Refining an antibody Fv against the molybdopterin synthase sulfur carrier subunit

The target, a bacterial molybdopterin synthase sulfur carrier subunit, has the sequence: MTVVNLQYYAQLREQAGKTSEQVVTSAVSLRDLYEELRASHGFSLGADVLKVAVNTEFSAWDRSLRDGDTVVFIPPVAGG

The starting antibody Fv is: VH: QITLKESGPTLVKPTQTLTLTCTFSGFELSDDDRISSWIRQPPGKALEWLASILEEDFENYNPSLKSRLTVTKDTSKNQVVLTMTNMDPVDTATYYCARLGKKRREYWGQGTLVTVSS VL: DIQMTQSPSSLSTSVGDRVTITCRASQDVGKYLAWYQQKPGKAPKLLIYDKSKLQSGVASRFSGSGSGTDFTFTISSLQPEDVATYFCQQLWILPMTFGQGTKLEIK

A model of the two together, with the target as the first chain:
Amino acid sequence: MTVVNLQYYAQLREQAGKTSEQVVTSAVSLRDLYEELRASHGFSLGADVLKVAVNTEFSAWDRSLRDGDTVVFIPPVAGG
Amino acid sequence: QITLKESGPTLVKPTQTLTLTCTFSGFELSDDDRISSWIRQPPGKALEWLASILEEDFENYNPSLKSRLTVTKDTSKNQVVLTMTNMDPVDTATYYCARLGKKRREYWGQGTLVTVSS
Amino acid sequence: DIQMTQSPSSLSTSVGDRVTITCRASQDVGKYLAWYQQKPGKAPKLLIYDKSKLQSGVASRFSGSGSGTDFTFTISSLQPEDVATYFCQQLWILPMTFGQGTKLEIK
Repeated sequence: MTVVNLQYYAQLREQAGKTSEQVVTSAVSLRDLYEELRASHGFSLGADVLKVAVNTEFSAWDRSLRDGDTVVFIPPVAGG
Repeated sequence: QITLKESGPTLVKPTQTLTLTCTFSGFELSDDDRISSWIRQPPGKALEWLASILEEDFENYNPSLKSRLTVTKDTSKNQVVLTMTNMDPVDTATYYCARLGKKRREYWGQGTLVTVSS
Repeated sequence: DIQMTQSPSSLSTSVGDRVTITCRASQDVGKYLAWYQQKPGKAPKLLIYDKSKLQSGVASRFSGSGSGTDFTFTISSLQPEDVATYFCQQLWILPMTFGQGTKLEIK
């Protein structure tokens, strides 16, 4: 189980109804985490159109999670 | 055999600081992949999570109580300590320590009733 | 915070009966749902984790099911030793929160 800090922007913030939260997850990767969050909040965007950053650095979707990571999902700028 | 035991005062006056110690035996706190938690239960009411301390001393607190709580770990004594400031009669509860061990086994202390009254 | 609402608040039934207790989360918690048993004066005991997985050493008459926001706990054939309070817990979004409990008694 890993505790992760989430920050939401744009459409994801609107759909989550909040700007940030902490979650406890058994997900092993950022992609798996996103799919749990998508189910929980009803996000309409798939991971394939997003970029992900961890602790202010862009990351691969297969990165492992660590306690206290701050994760940001970045929607496309041009819309989509 | 793994056991947990809560120790500390059972009677506290309003505004005082409560300090509770959870002592572990049968294993050491230096064991990896372990989470230690404090949970309380007011008489006849639901359990309330207070705080956890994870590997690497990552601390996590219930946001509604965060300003009043501190959790620390002393691996040399196999102890986890909870400090809660500014106690009030509504904080009267049984306080439990718990630990999630390997393979999702949970270990709970017996609990200690803390009464807060003038 | 995620609110956990249990139903019923109390239940009285006979040895051998099937018991069903429900828990509703105010938000989708995925699989991150646990069920506990608590007897008077005792610490809670974990029975079910990840919504449906039976904890080691727990009798097979206990089971859990459901998904998202709606979860069910079942005792297939009530035994005398099952008299207790049962409650759910979500561990998806902090703070972790617990249901108010269902007091189970034998007629």

Binder residues carry the prefix H: (heavy chain) or L: (light chain) and are numbered sequentially along each chain; target residues have no prefix. The site includes a strand from E21 to T25, the loop residue S26, a helix face bearing E36, L37, A39 and S40, and a patch around V3 and G68. CDR-L3 makes backbone hydrogen bonds with the strand, CDR-L1 meets the loop and helix, and CDR-H2 covers the patch.

None of these binders has been made or assayed: structures and outcomes alike are computed. Each trial alters the best design so far, called the parent, and is compared with it.

Trial 1 makes the substitution L:I93V in CDR-L3, where the isoleucine rests against target E21. The binder is predicted to bind about as well as before, and the parent stays. Valine only grazes E21, Q22 and V23, so the packing supplied by isoleucine's extra carbon seems to count for little.

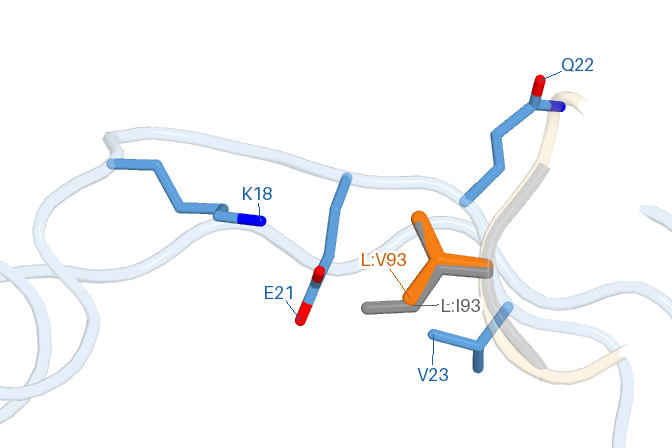
L:I93V near target K18, E21, Q22 and V23, with the old side chain gray, the new one orange and target residues blue. Here and below, any dashes link polar atoms that lie close in one sampled model; only those that persist from model to model count as bonds in the text.

Trial 2 introduces H:F58Y in CDR-H2, whose phenylalanine lies against target V3 and G68. The substitution is predicted to be roughly neutral for binding and is not kept. Tyrosine retains both contacts, reaches D67 and hydrogen-bonds to N5 and Q22. These bonds may merely repay the cost of taking polar groups out of water.

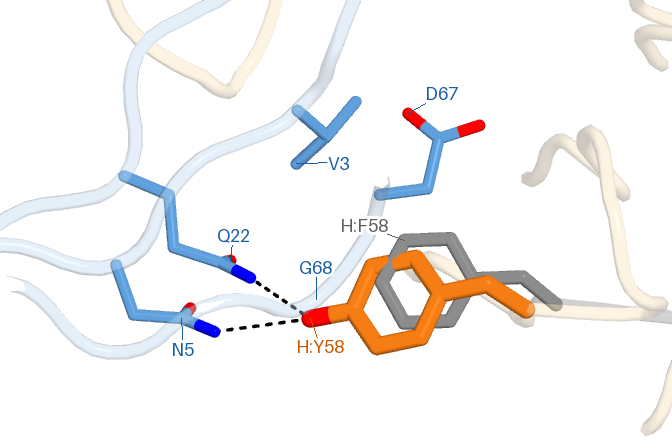
H:F58Y with target V3, N5, Q22, D67 and G68.

Trial 3 tries L:I93L, again replacing the isoleucine beside target E21. With leucine in place, the modelled binder falls far short of the parent, which stays. No reliable bound arrangement emerges, so contacts cannot explain the result. Isoleucine and valine both branch at the beta carbon and leucine does not; that branching may favor the extended backbone that pairs with the target strand.

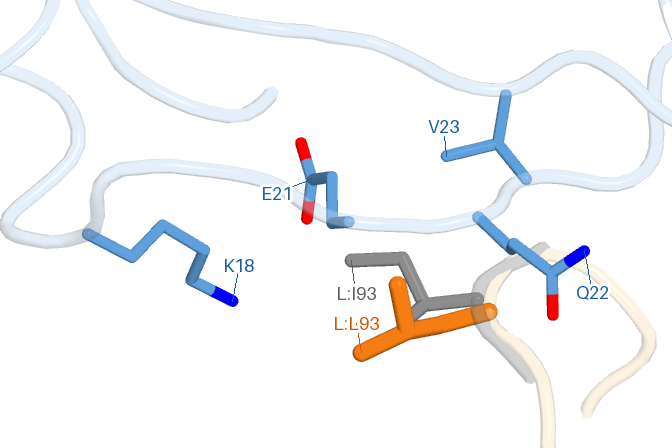
L:I93L with target K18, E21, Q22 and V23.

Trial 4 alters CDR-L1 by L:D28T. The aspartate touches target A39 and S40, with a backbone hydrogen bond to S40. The predicted grip loosens, and the substitution is dropped. Threonine keeps only the packing against S40, and neighboring L:Q27 loses its own hydrogen bond to that serine. Aspartate may help seat this stretch of loop on the helix.

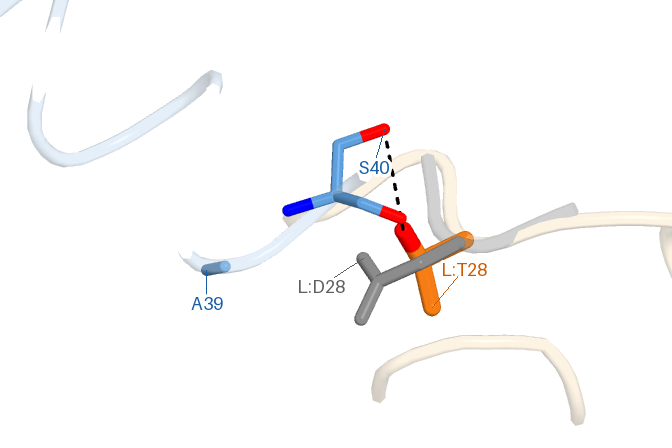
L:D28T with target A39 and S40.

Trial 5 makes H:I35L in CDR-H1, where isoleucine has no persistent contact with the target. Per the model, the substitution probably enhances recognition, and the variant becomes the parent. Leucine just brushes target M1, while L:W92 loses its packing against V24 and T25. These contacts do not readily explain the gain.

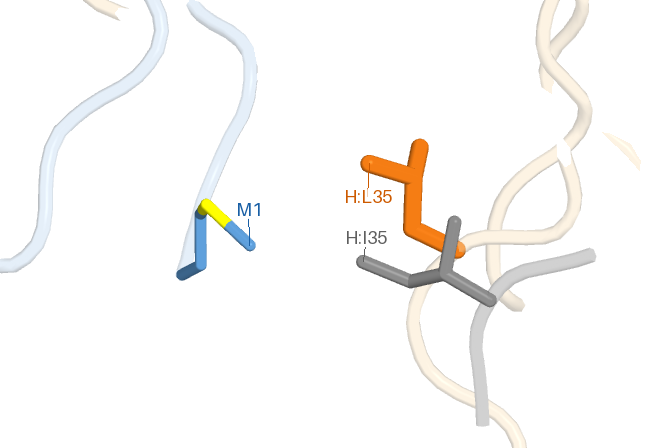
H:I35L with target M1.

Trial 6 combines H:L54S + H:R104F + L:W92R. In the parent, H:L54 of CDR-H2 lies against target V3 and D67, and H:R104 of CDR-H3 grazes M1. L:W92 of CDR-L3 contacts V23, E36, L37 and S40, hydrogen-bonds to S40 and pairs its backbone with that of V24. Together the substitutions are predicted to make binding worse, and none is kept.

H:F104 now packs against M1, but H:S54 scarcely reaches D67. L:R92 bonds to the V24 backbone and forms a salt bridge with E36, while giving up tryptophan's packing. Elsewhere, H:E56 approaches the similarly charged D67, and L:Q27, L:D28 and L:I93 lose contacts. Reduced nonpolar packing and charge repulsion are plausible causes, but this trial cannot apportion the blame.

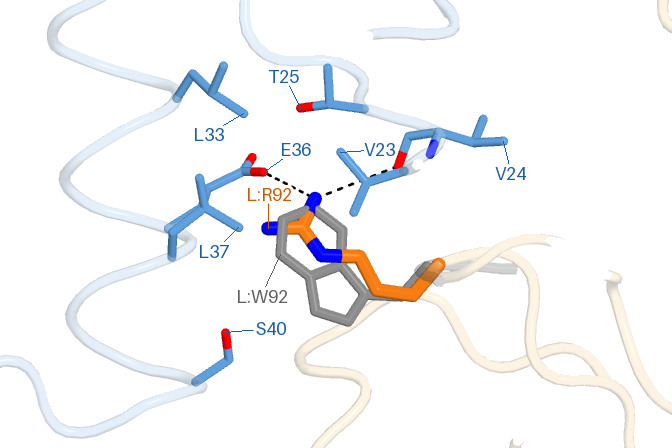
L:W92R with target V23, V24, T25, L33, E36, L37 and S40.

Trial 7 introduces L:G30L in CDR-L1, at a glycine with no lasting target contact. Relative to the parent, the substitution is predicted to be highly beneficial for binding, and it is carried forward with H:I35L. Leucine lies across E36, A39 and S40 on the target helix, and L:W92 regains its contact with T25. The new side chain probably fills vacant space. Even a partly polar helix offers nonpolar surface, here the methyl group of alanine and the methylene groups of glutamate.

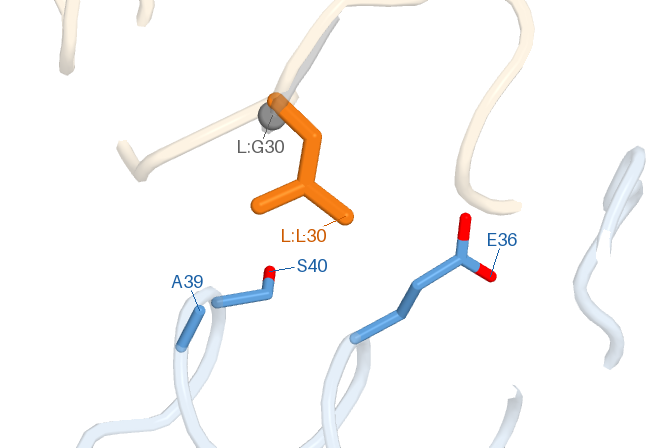
L:G30L with target E36, A39 and S40.

Trial 8 makes L:M96F in CDR-L3, where methionine does not consistently touch the target. With phenylalanine in place, the modelled binder appears to match the parent, which is retained. The ring packs against target V24, as L:W92 now does too, but L:L91 loses its contact with that valine. The exchange may leave little net gain.

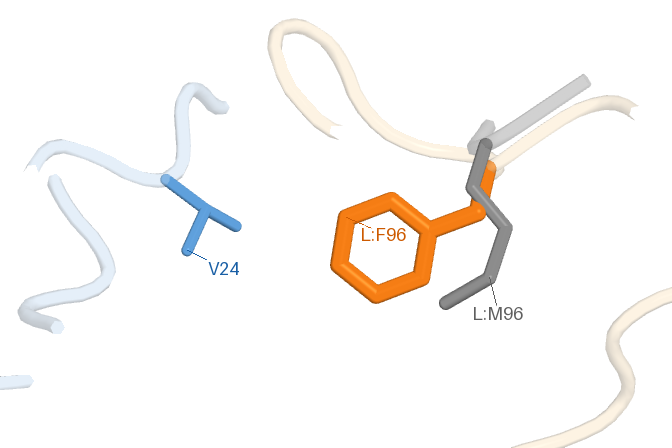
L:M96F with target V24.

Trial 9 alters the binder by L:Q27H + L:K31T + L:L94N. In CDR-L1, L:Q27 hydrogen-bonds to target S40 and L:K31 to S26. In CDR-L3, L:L94 rests on Q22 and V24 and pairs its backbone with that of Q22. The predicted grip is greatly loosened, and the parent stays. The variant cannot be placed on the target with confidence. Shorter CDR-L1 side chains might miss their partners, and polar asparagine might suit V24 poorly, but the effects cannot be separated.

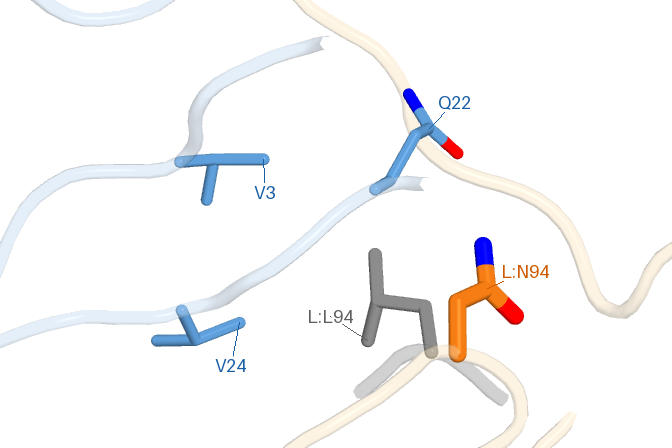
L:L94N with target V3, Q22 and V24, the variant laid onto the parent's pose.

Trial 10 tests L:W92R alone. The parent's tryptophan spans target V23 and T25 on the strand and E36, L37 and S40 on the helix. Per the model, the substitution severely impairs recognition, and it is discarded. Arginine keeps the V23 contact and backbone pairing with V24, and again forms a salt bridge with E36. However, packing on T25 and the helix disappears, as does the hydrogen bond to S40. L:D28, L:L91 and L:I93 also lose contacts, though L:Q27 gains a bond to K18. A charge pair apparently cannot replace a broad ring lying between strand and helix.

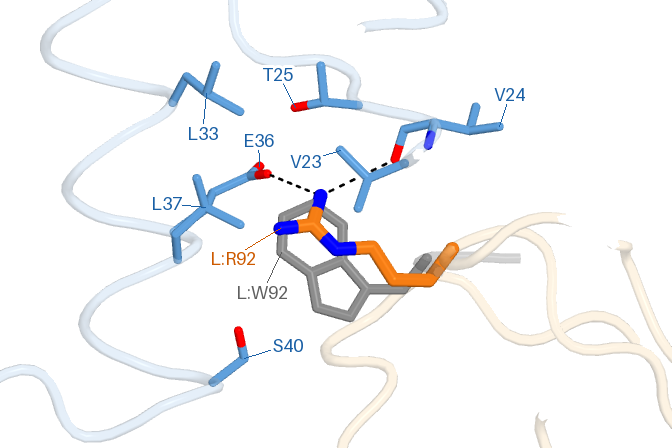
L:W92R with target V23, V24, T25, L33, E36, L37 and S40.

Trial 11 makes H:L54F, replacing the CDR-H2 leucine that touches target V3 and D67. The binder is predicted to bind worse, so leucine stays. Phenylalanine keeps V3 but loses D67, while L:L91 picks up a contact with M1. The larger, flat ring may fit this patch less well than a branched aliphatic side chain.

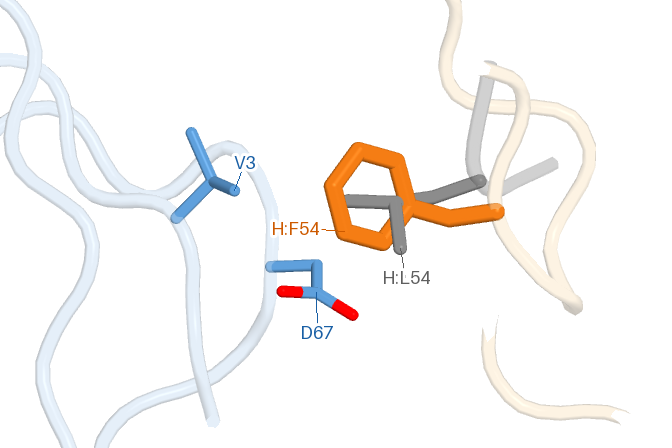
H:L54F with target V3 and D67.

Trial 12 introduces H:N60F in CDR-H2, where asparagine lightly touches target V3 and Q22. Relative to the parent, the substitution is expected to be detrimental to binding, and it is not kept. Phenylalanine packs against V3, but H:L54 loses its contact there. The ring seems to compete with its neighbor for the same small surface.

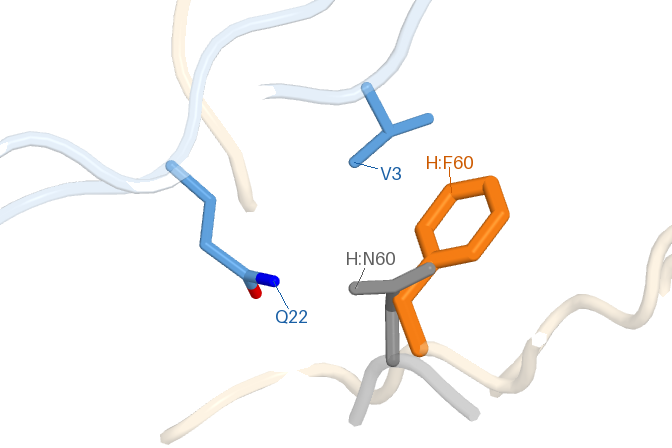
H:N60F with target V3 and Q22.

Trial 13 makes L:Y32L in CDR-L1. The tyrosine lies against target T25 and E36 and hydrogen-bonds to both, as well as to the side chain and backbone of S26. With leucine in place, the modelled binder underperforms the parent by a wide margin, and tyrosine stays. No dependable complex is predicted. Leucine has neither the ring nor the hydroxyl, so it presumably cannot sustain this polar network.

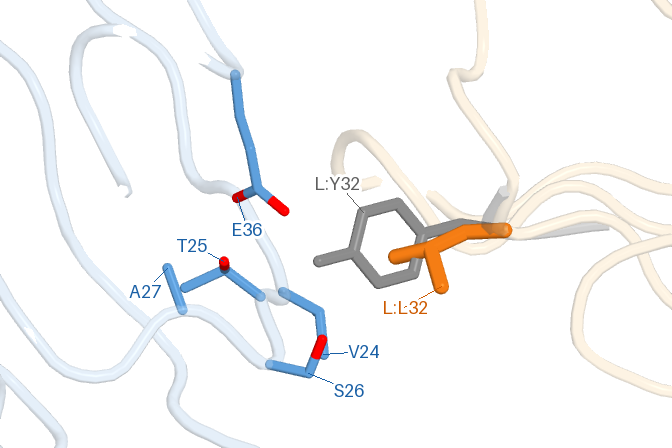
L:Y32L with target V24, T25, S26, A27 and E36, the variant laid onto the parent's pose.

Trial 14 alters CDR-H3 by H:K102V, at a lysine with no stable target contact. The predicted grip remains about as it was, and the parent is retained. Valine does not engage the target either, which suggests that this position lies outside the working interface.

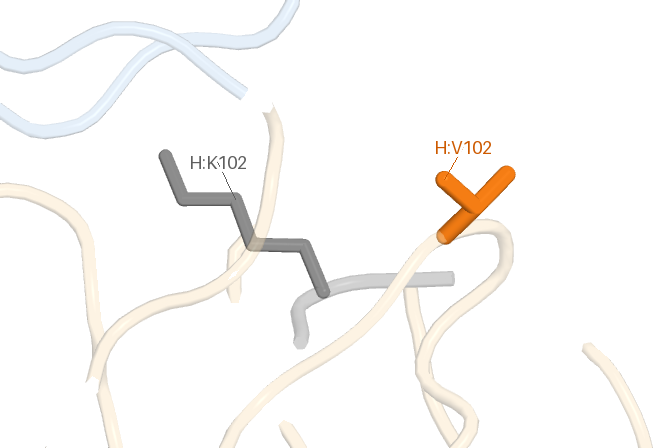
H:K102V, the parent laid onto the variant's pose, with no target residue close enough to draw.

Trial 15 tries H:K102Q at the same unengaged lysine. Per the model, the substitution probably leaves recognition intact, and the parent again stays. Glutamine finds no steady partner, and L:W92 loses its contact with target T25 at no evident cost. Charged, nonpolar and neutral polar side chains thus seem to serve about equally here.

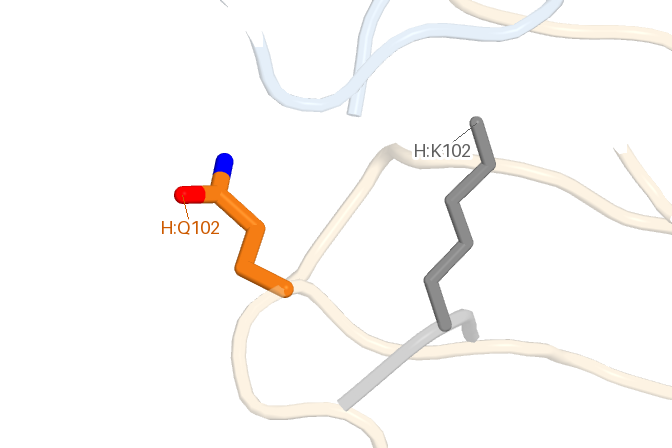
H:K102Q, the parent laid onto the variant's pose, with no target residue close enough to draw.

Trial 16 makes L:W92L, replacing the tryptophan that bridges target V23 and T25 to E36, L37 and S40. The binder is predicted to bind far worse, and the substitution is dropped. The variant has no well-defined position on the target. Taken with the arginine result, this suggests that the site needs the size and shape of the indole, and perhaps its hydrogen bond to S40; hydrophobicity alone seems insufficient.

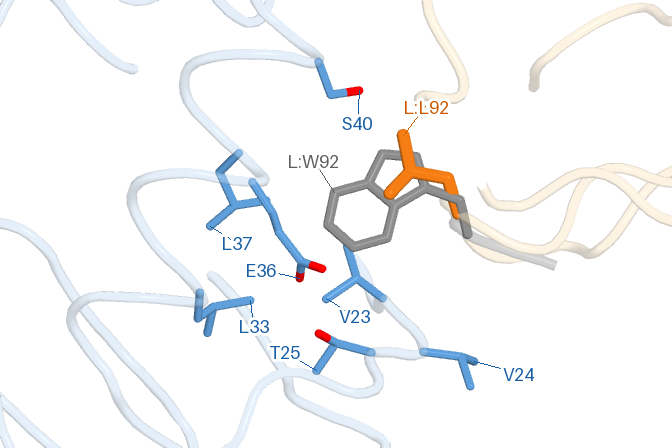
L:W92L with target V23, V24, T25, L33, E36, L37 and S40, the variant laid onto the parent's pose.

Trial 17 combines H:E56S + H:N60S + L:M96F. Neither H:E56 in CDR-H2 nor L:M96 in CDR-L3 steadily contacts the target, and H:N60 only skims V3 and Q22. Relative to the parent, the combination is predicted to benefit binding, and all three substitutions are kept. H:S56 touches and hydrogen-bonds to target D67, H:S60 has no regular partner, and L:F96 packs against V24. As in trial 8, L:W92 gains V24 while L:L91 loses it, and here L:Q27 also bonds to K18.

Because L:M96F alone is about neutral on this parent, the gain probably requires at least one serine. Replacing a negative charge near D67 with a hydrogen-bond donor is an attractive explanation, but neither serine is tested alone.

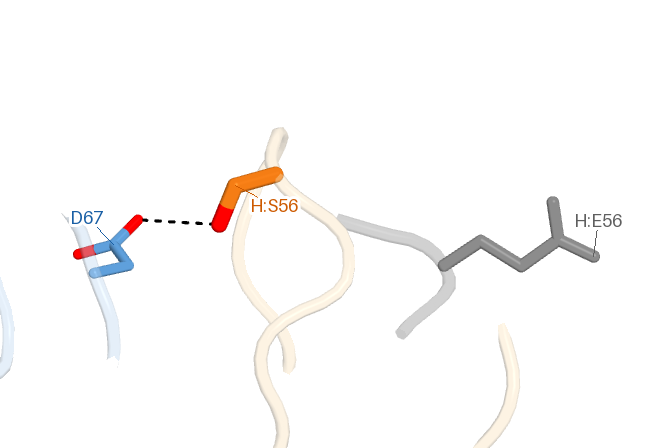
H:E56S with target D67, the parent laid onto the variant's pose.

The best design overall carries H:I35L + H:E56S + H:N60S + L:G30L + L:M96F. It is predicted to bind far better than the starting Fv, and its interface is modelled with confidence. Its sequence is: VH: QITLKESGPTLVKPTQTLTLTCTFSGFELSDDDRLSSWIRQPPGKALEWLASILESDFESYNPSLKSRLTVTKDTSKNQVVLTMTNMDPVDTATYYCARLGKKRREYWGQGTLVTVSS VL: DIQMTQSPSSLSTSVGDRVTITCRASQDVLKYLAWYQQKPGKAPKLLIYDKSKLQSGVASRFSGSGSGTDFTFTISSLQPEDVATYFCQQLWILPFTFGQGTKLEIK

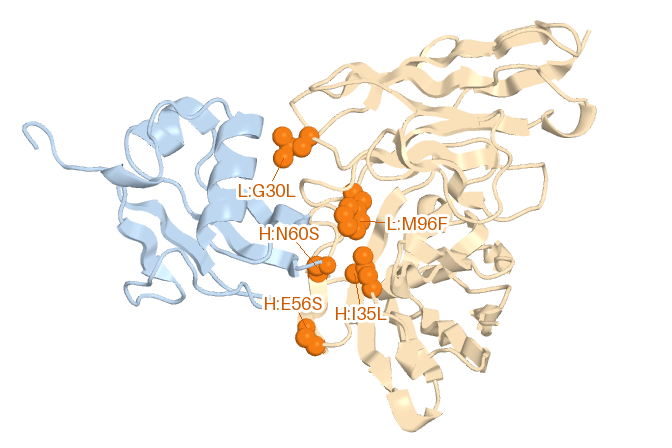
The final complex, with the target pale blue, the binder pale orange and side chains that differ from the start as orange spheres.

Against this target, the predictions favor an interface carried mainly by the light chain: tryptophan at L:92 between strand and helix, tyrosine at L:32 bonding to S26 and E36, and leucine at L:30 covering the helix face. Aspartate at L:28 and a beta-branched residue at L:93 appear to support this core, while the backbones of L:W92 and L:L94 pair with the target strand. On the heavy chain, they favor leucine at H:35 near M1, leucine at H:54 on V3, and either phenylalanine or tyrosine at H:58. Serines at H:56 and H:60 with phenylalanine at L:96 are favored as a set, and H:102 shows no preference among the residues tried.

The predictions argue against arginine or leucine at L:92, leucine at L:32 or L:93, threonine at L:28, and the combination L:Q27H + L:K31T + L:L94N. They also disfavor phenylalanine at H:54 or H:60, beside the already covered V3. Added bulk fares best where it reaches open target surface and leaves the existing aromatic anchors in place.